Designing a minibinder against isopentenyl-diphosphate Delta-isomerase

A loop proline, with its rigid nonpolar ring, is the landmark of this site on isopentenyl-diphosphate Delta-isomerase, the target of a 63-residue helical minibinder. Every structure and binding outcome described here was computed rather than measured.

Target sequence: MRKVMEYVVLVDEKNNVLGTRNKADVHRENTPLHRAFSVFIFDNKQRLLLQQRAVHKKTWPLVWSNSCCGHPMLTESNIEAVKRRCQFELGIDVFDILEVAPYRYCFSYQGVMENEICPILVVRYNGELNINTDEVKSTQWIHWKNWLKQIETSSNLYSQWCIEESYILERSKIFKEWLSQNQQFCTQE

Starting binder: MLDLSPEMSEDELMRAFSDYNAEVRAAVMSGKLSEAEMKALIAEYDAVDAQYQRLLAEFEAQQ

The predicted pose of the binder on its target:
């Protein structure tokens, strides 16, 4: 009999470790607070990579969201967790990952609660993807300015955390400076 | 099956598609669909999504 090998790190509101919980058992009506991350991947044309969650995902199936989310393990930094999940979900190796801002959220959908301390990270990537169709149904690149317009008018089509995180990023001087540096030609030496 | 129309306003189109998405996700999460029913539902979803994207692009082109 196979078991889910992944776990989540349970924390208090100050991010102190309280323990771990098997990932398969953590999401319920009363989900305990645990660690997560959100990463936003950008190309050299200032386009955000969106992903649509696969149909068989236990939580938020078919929902369009930021590039990748995941749960750091007890011995993992957020950067290490981003690298692991980007490889697993999108088939890519990413480098020079920047943690931009903290984020804390708690949402419920159809009797299942998400309850996370979920820092926001950004990274550049200009290559092709190799999506894991068990995790990702579809992807889309969208210019950041058009994305901000899109979420103003179509917010019900995207995950609430992705929308809130996008506004946090837009208000961040660190992010705005980081993004402005993405205008180099992709064919440069 | 949801029939999106070019006669809908942009707000009507977005609301109809949002409601459809919610219904599809609820059906998927129910755990009650056979494999064949799931494939049929996802094929329908893909067709409706493609129609939605075409109509949305037409609204944006008129602006």
């Amino acid at each position: 009999m196979r078991k889910v090998m992944e776990y989540v790190v349970l924390v208090d509101e100050k991010n102190n470790v309280l323990g771990t919980r098997n990932k398969a058992d953590v999401h319920r009506e009363n989900t305990p607070l645990h660690r997560a991350f959100s990463v936003f991947i950008f190309d050299n044309k200032q386009r955000l990579l969106l992903q649509q969650r696969a149909v068989h995902k236990k939580t938020w199936p078919l929902v369009w969201s930021n590039s990748c989310c995941g749960h750091p393990m007890l011995t993992e930094s957020n950067i290490e967790a981003v690298k692991r999940r980007c490889q697993f979900e999108l088939g890519i190796d990413v480098f020079d990952i920047l943690e931009v801002a903290p984020y804390r959220y708690c949402f419920s959908y159809q009797g299942v609660m998400e309850n996370e301390i979920c820092p926001i990270l950004v990274v550049r990537y200009n290559g092709e993807l190799n999506i894991n169709t068990d995790e990702v149904k579809s992807t889309q690149w969208i210019h950041w300015k058009n994305w901000l317009k899109q979420i103003e008018t179509s917010s019900n089509l995207y995950s609430q955390w992705c929308i809130e995180e996008s506004y946090i990023l837009e208000r961040s001087k660190i992010f705005k400076e980081w993004l402005s540096q993405n205008q180099q030609f992709c064919t440069q030496e | 099956m949801l029939d999106l129309s070019p006669e809908m306003s942009e707000d009507e189109l977005m609301r109809a598609f949002s409601d459809y998405n919610a219904e599809v996700r609820a059906a998927v999460m129910s755990g009650k669909l056979s494999e064949a029913e799931m494939k049929a539902l996802i094929a329908e979803y893909d067709a409706v999504d493609a129609q939605y994207q075409r109509l949305l692009a037409e609204f944006e082109a008129q602006q």

On the starting binder's first helix, Phe17 rested on target Leu157, and Arg25 lay across target Pro61, Leu62 and Val63. Binder Val28 met target Val55 and Pro61, while binder Met29 reached target Pro61, Tyr109 and Gln110. On the second helix, Ile42 touched target Val55 and Leu62, Tyr45 hydrogen-bonded to target Gln52 and leaned on Lys137, and binder Asp46 formed a salt bridge with that lysine. All mutations below were in the binder.

The first design, Asp49→Ser + Glu60→Trp, improved predicted binding. Neither second-helix position had made a steady contact, and Ser49 still made none, but binder Trp60 settled against target Asn146. Binder Met14 also gained target Gln150, binder Arg25 hydrogen-bonded to the target Pro61 backbone, and binder Met29 lost target Tyr109. The broad indole may have extended the interface, although neither mutation was tested alone. This became the running best.

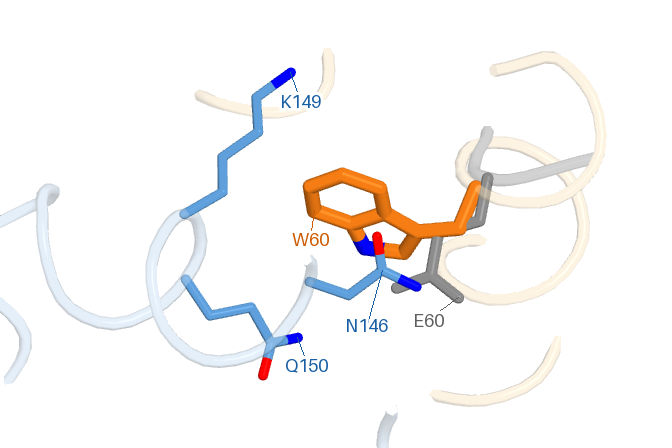
Glu60→Trp near target Asn146, Lys149 and Gln150, with the old side chain gray, the new one orange and target residues blue. These views use one predicted model apiece and draw its polar contacts as dashes; the text follows the consensus of the predictions, so the two can differ.

With Phe17→Gln + Ser18→Glu, predicted binding was weaker. Gln17 still touched target Leu157, and Glu18, replacing a barely engaged serine, met Leu157 and hydrogen-bonded to target Asn156. However, the binder shifted, and its Met14, Asn21 and Arg25 lost target Gln150, Leu157 and Leu62, respectively. Those losses probably outweighed the new bond.

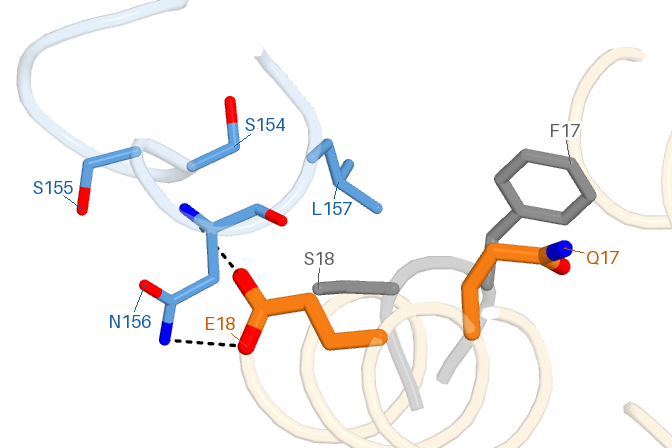
Phe17→Gln + Ser18→Glu beside target Asn156 and Leu157.

Asp11→Asn + Ile42→Ala made predicted binding far weaker, and the binder could no longer be placed reliably. Asp11 had only grazed target Thr153, whereas Ile42 had covered target Val55. Alanine's short reach is the likelier cause, though that mutation was not isolated.

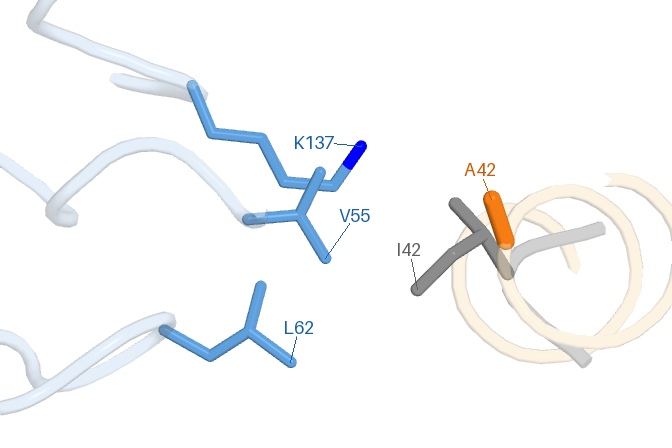
Ile42→Ala near target Val55, Leu62 and Lys137.

The predicted effect of Tyr45→Asn alone was strongly negative, leaving no dependable model of the complex. Asparagine is polar but probably too short to reproduce both tyrosine's hydrogen bond to target Gln52 and its packing along target Lys137.

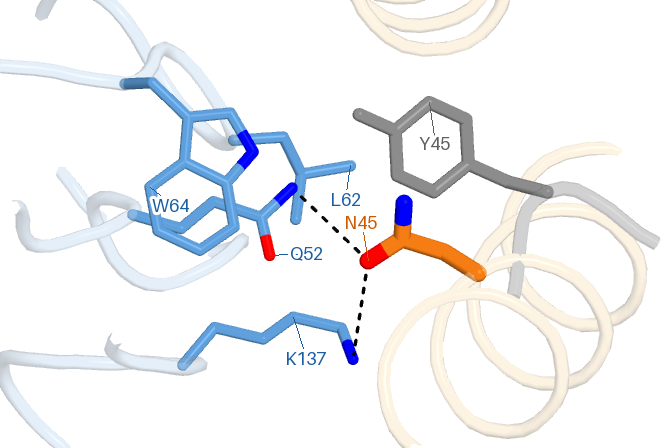
Tyr45→Asn among target Gln52, Leu62, Trp64 and Lys137.

Asp11→Asn + Gln53→Glu reduced predicted binding. Position 11 still only brushed target Thr153, and position 53, previously free, now skimmed target Trp64. Binder Arg25 moved its hydrogen bond from the backbone of target Pro61 to that of Asn156. That exchange may have been costly, since the mutated residues' own contacts explained little.

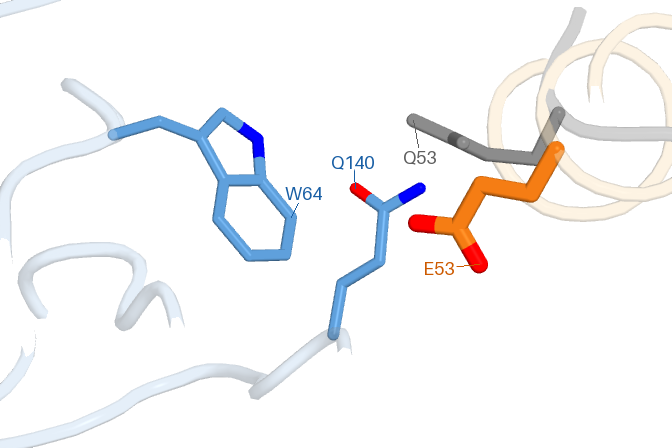
Gln53→Glu near target Trp64 and Gln140.

Predicted binding was much weaker with Phe17→Gln + Gln53→Ser. Position 17 stayed on target Leu157 and position 53 stayed unengaged, but binder Arg25 lost its bond to target Pro61. Both designs containing Gln17 fared badly, suggesting that the leucine prefers an aromatic face to a polar amide, although each carried another mutation.

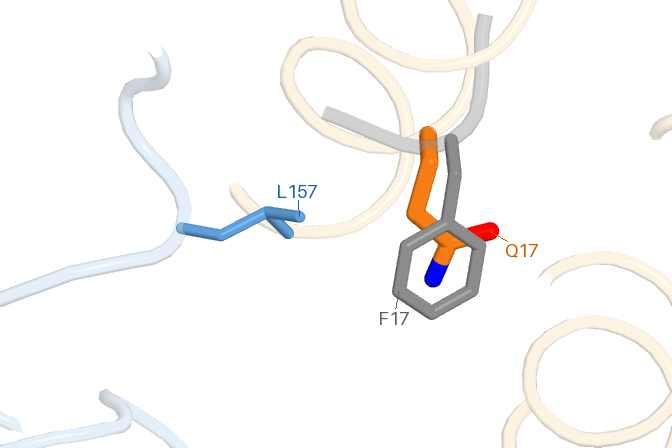
Phe17→Gln beside target Leu157.

Ser18→Leu + Asn21→Tyr had a negative predicted effect. Leu18 made fuller contact with target Leu157 than serine had, and Tyr21 kept Leu157 while adding packing and a backbone hydrogen bond at target Leu62. Yet binder Met14 lost target Gln150, so the combined bulk may have disturbed the seating of the first helix.

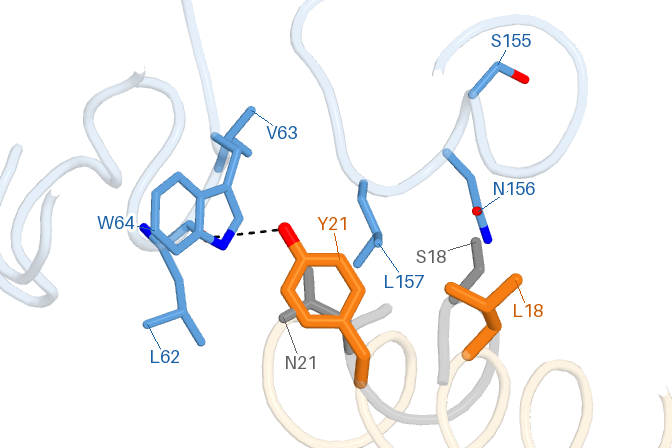
Ser18→Leu + Asn21→Tyr near target Leu62, Asn156 and Leu157.

Asn21→His gave stronger predicted binding and was carried forward. Histidine preserved asparagine's contact with target Leu157 and added a hydrogen bond to the target Leu62 backbone. Tyrosine had reached that backbone too, so either the smaller ring fitted better or the accompanying Leu18 had masked a benefit.

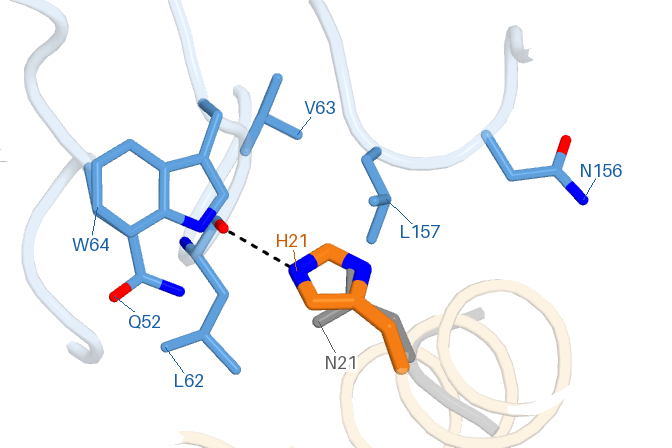
Asn21→His among target Leu62, Val63, Trp64 and Leu157.

Met14→Leu + Met29→Glu improved predicted binding, and both mutations joined the running best. Leu14 kept target Gln150 and traded target Ser154 for Thr153. Farther along the first helix, Met29 had rested on target Pro61 and Gln110. Glu29 retained the proline, lay against target Tyr109 and hydrogen-bonded to both Tyr109 and Gln110. This design alone could not apportion the gain.

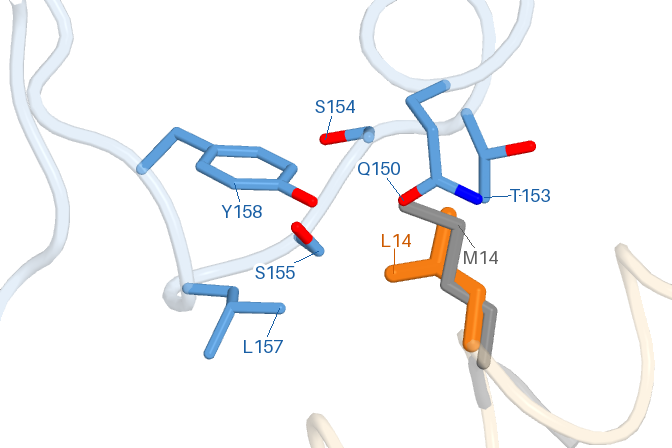
Met14→Leu beside target Gln150, Thr153 and Ser154.

The reversal Glu29→Met left predicted binding essentially unchanged. Methionine gave up the hydrogen bonds and returned to resting on target Pro61 and Gln110. The bonds therefore seemed to add little, perhaps because burying a carboxylate costs it water contacts, and Leu14 was the likelier source of the preceding gain. The running best kept Glu29.

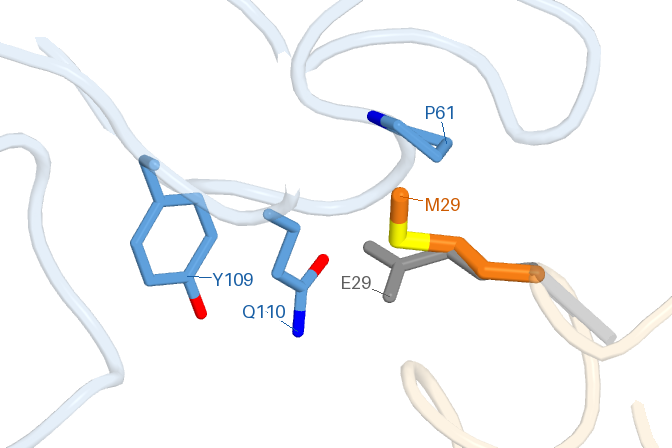
Glu29→Met beside target Pro61, Tyr109 and Gln110.

Arg25→His + Asp46→Tyr sharply reduced predicted binding, and no trustworthy placement emerged. Arg25 had bonded to the target Pro61 backbone while lying along Leu62 and Val63, and Asp46 had paired with target Lys137. Histidine lacks arginine's reach and tyrosine lacks aspartate's charge, so either or both could have been responsible.

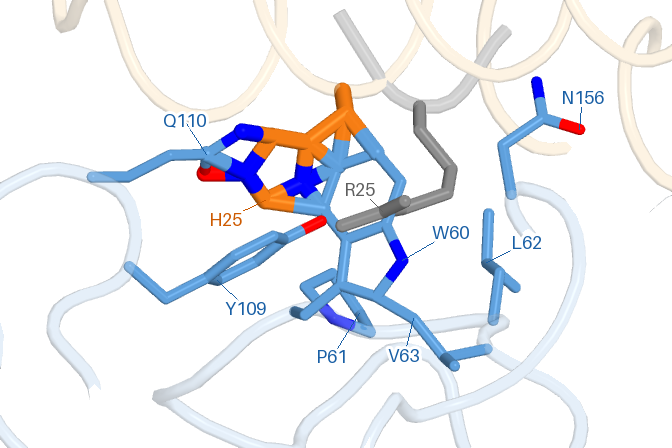
Arg25→His near target Pro61, Leu62 and Val63.

Predicted binding held about level with Leu14→Asn. A hydrogen bond to target Gln150 replaced leucine's packing on Gln150 and Thr153, while binder Glu10 and Glu29 lost their bonds to target Gln150 and Tyr109, respectively. This polar patch apparently accepted either kind of contact, and Leu14 stayed.

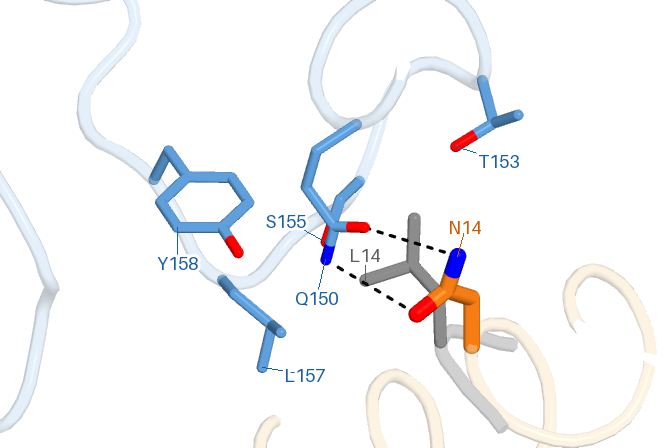
Leu14→Asn near target Gln150 and Thr153.

Glu10→Gln + Leu14→Glu had a roughly neutral predicted effect and was not retained. Position 10 lost its hydrogen bond to target Gln150, and Glu14 formed one in place of leucine's packing. Binder Leu56 and Trp60 gained contact with target Gln150 and Lys149, respectively, perhaps helping to balance the exchange.

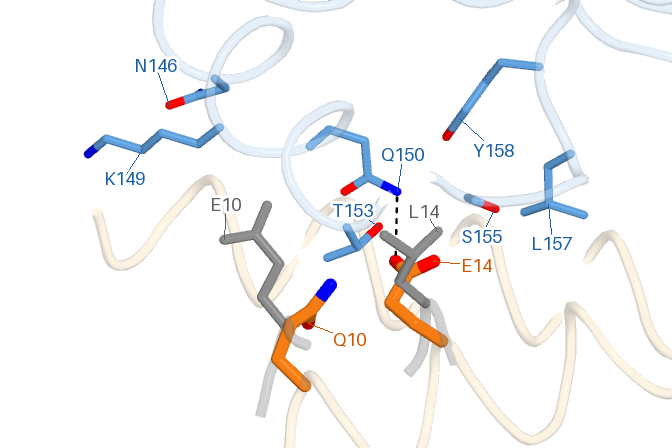
Glu10→Gln + Leu14→Glu near target Lys149, Gln150 and Thr153.

Leu14→Pro weakened predicted binding. Proline gave up target Gln150 and only grazed Thr153 and Ser154. Binder Glu10 lost its bond to Gln150, and binder Trp60 left target Ile142 and Gln150 while gaining Lys149. Lacking a backbone amide hydrogen, proline may have distorted the first helix.

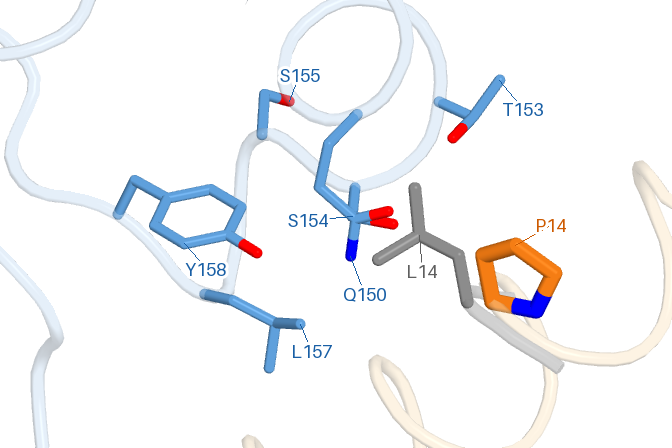
Leu14→Pro beside target Gln150, Thr153 and Ser154.

For Leu14→Arg + Leu56→Phe, the predicted effect was negative. Arg14 hydrogen-bonded to target Gln150 and Thr153, where leucine had packed, and Phe56 turned a marginal contact with Gln150 into a firm one. Binder Ser18 also bonded to target Asn156. However, binder Glu10, Tyr52 and Trp60 all lost interactions with Gln150, suggesting that the larger side chains displaced its existing partners.

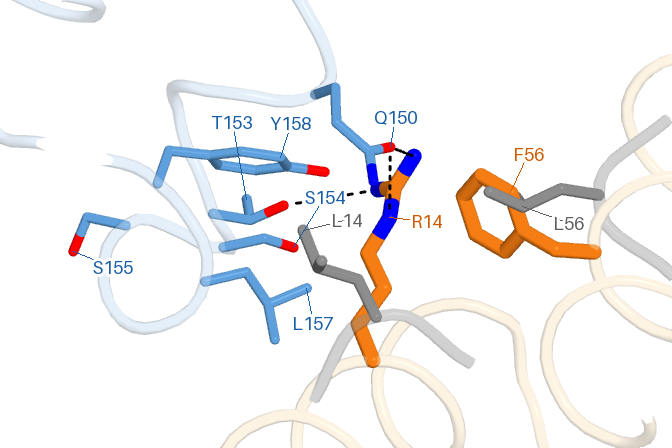
Leu14→Arg + Leu56→Phe near target Gln150 and Thr153.

Met38→Gln left predicted binding about the same and was not kept. Both side chains merely brushed target Val55, consistent with a peripheral position on the second helix.

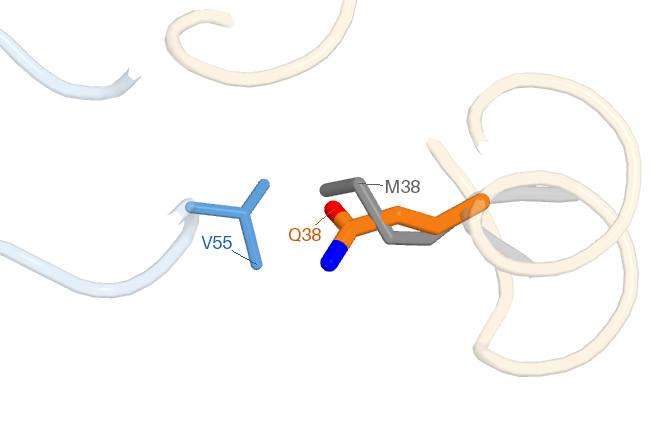
Met38→Gln near target Val55.

The best design overall was the ninth, carrying Met14→Leu + Asn21→His + Met29→Glu + Asp49→Ser + Glu60→Trp. Its predicted binding was far stronger than the starting binder's, and its interface was modelled with confidence.

Final binder: MLDLSPEMSEDELLRAFSDYHAEVRAAVESGKLSEAEMKALIAEYDAVSAQYQRLLAEFWAQQ

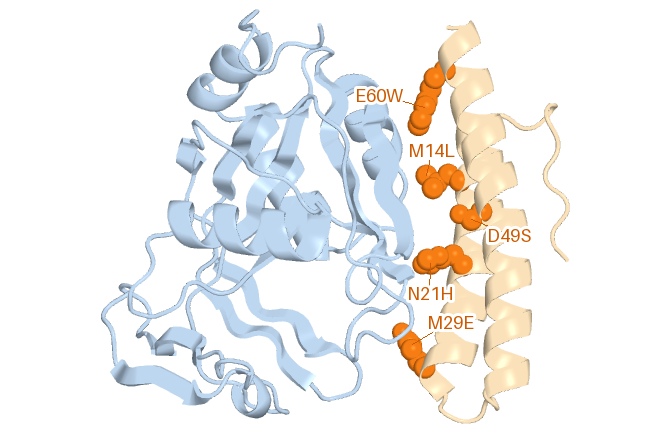
The final complex, with the target pale blue, the binder pale orange and the mutated side chains as orange spheres.

The predictions favor a first helix with an aromatic residue at 17 against target Leu157, histidine at 21 bonding to the target Leu62 backbone, and arginine at 25 reaching the target Pro61 backbone. On the second helix, they favor a sizeable hydrophobe at 42 over target Val55, tyrosine at 45 for target Gln52, an acid at 46 for target Lys137, and tryptophan at 60 near target Ile142, Asn146 and Gln150. Of these, only positions 21 and 45 were tested alone, so the rest are inferred from paired mutations.

Binder position 14 accepted leucine, asparagine or, alongside Gln10, glutamate, while 29 took glutamate or methionine and 38 took methionine or glutamine. The predictions argue against proline at 14, against smaller side chains at 17, 25, 42 or 45, and against added bulk that gains new contacts at the expense of existing ones, especially around target Gln150.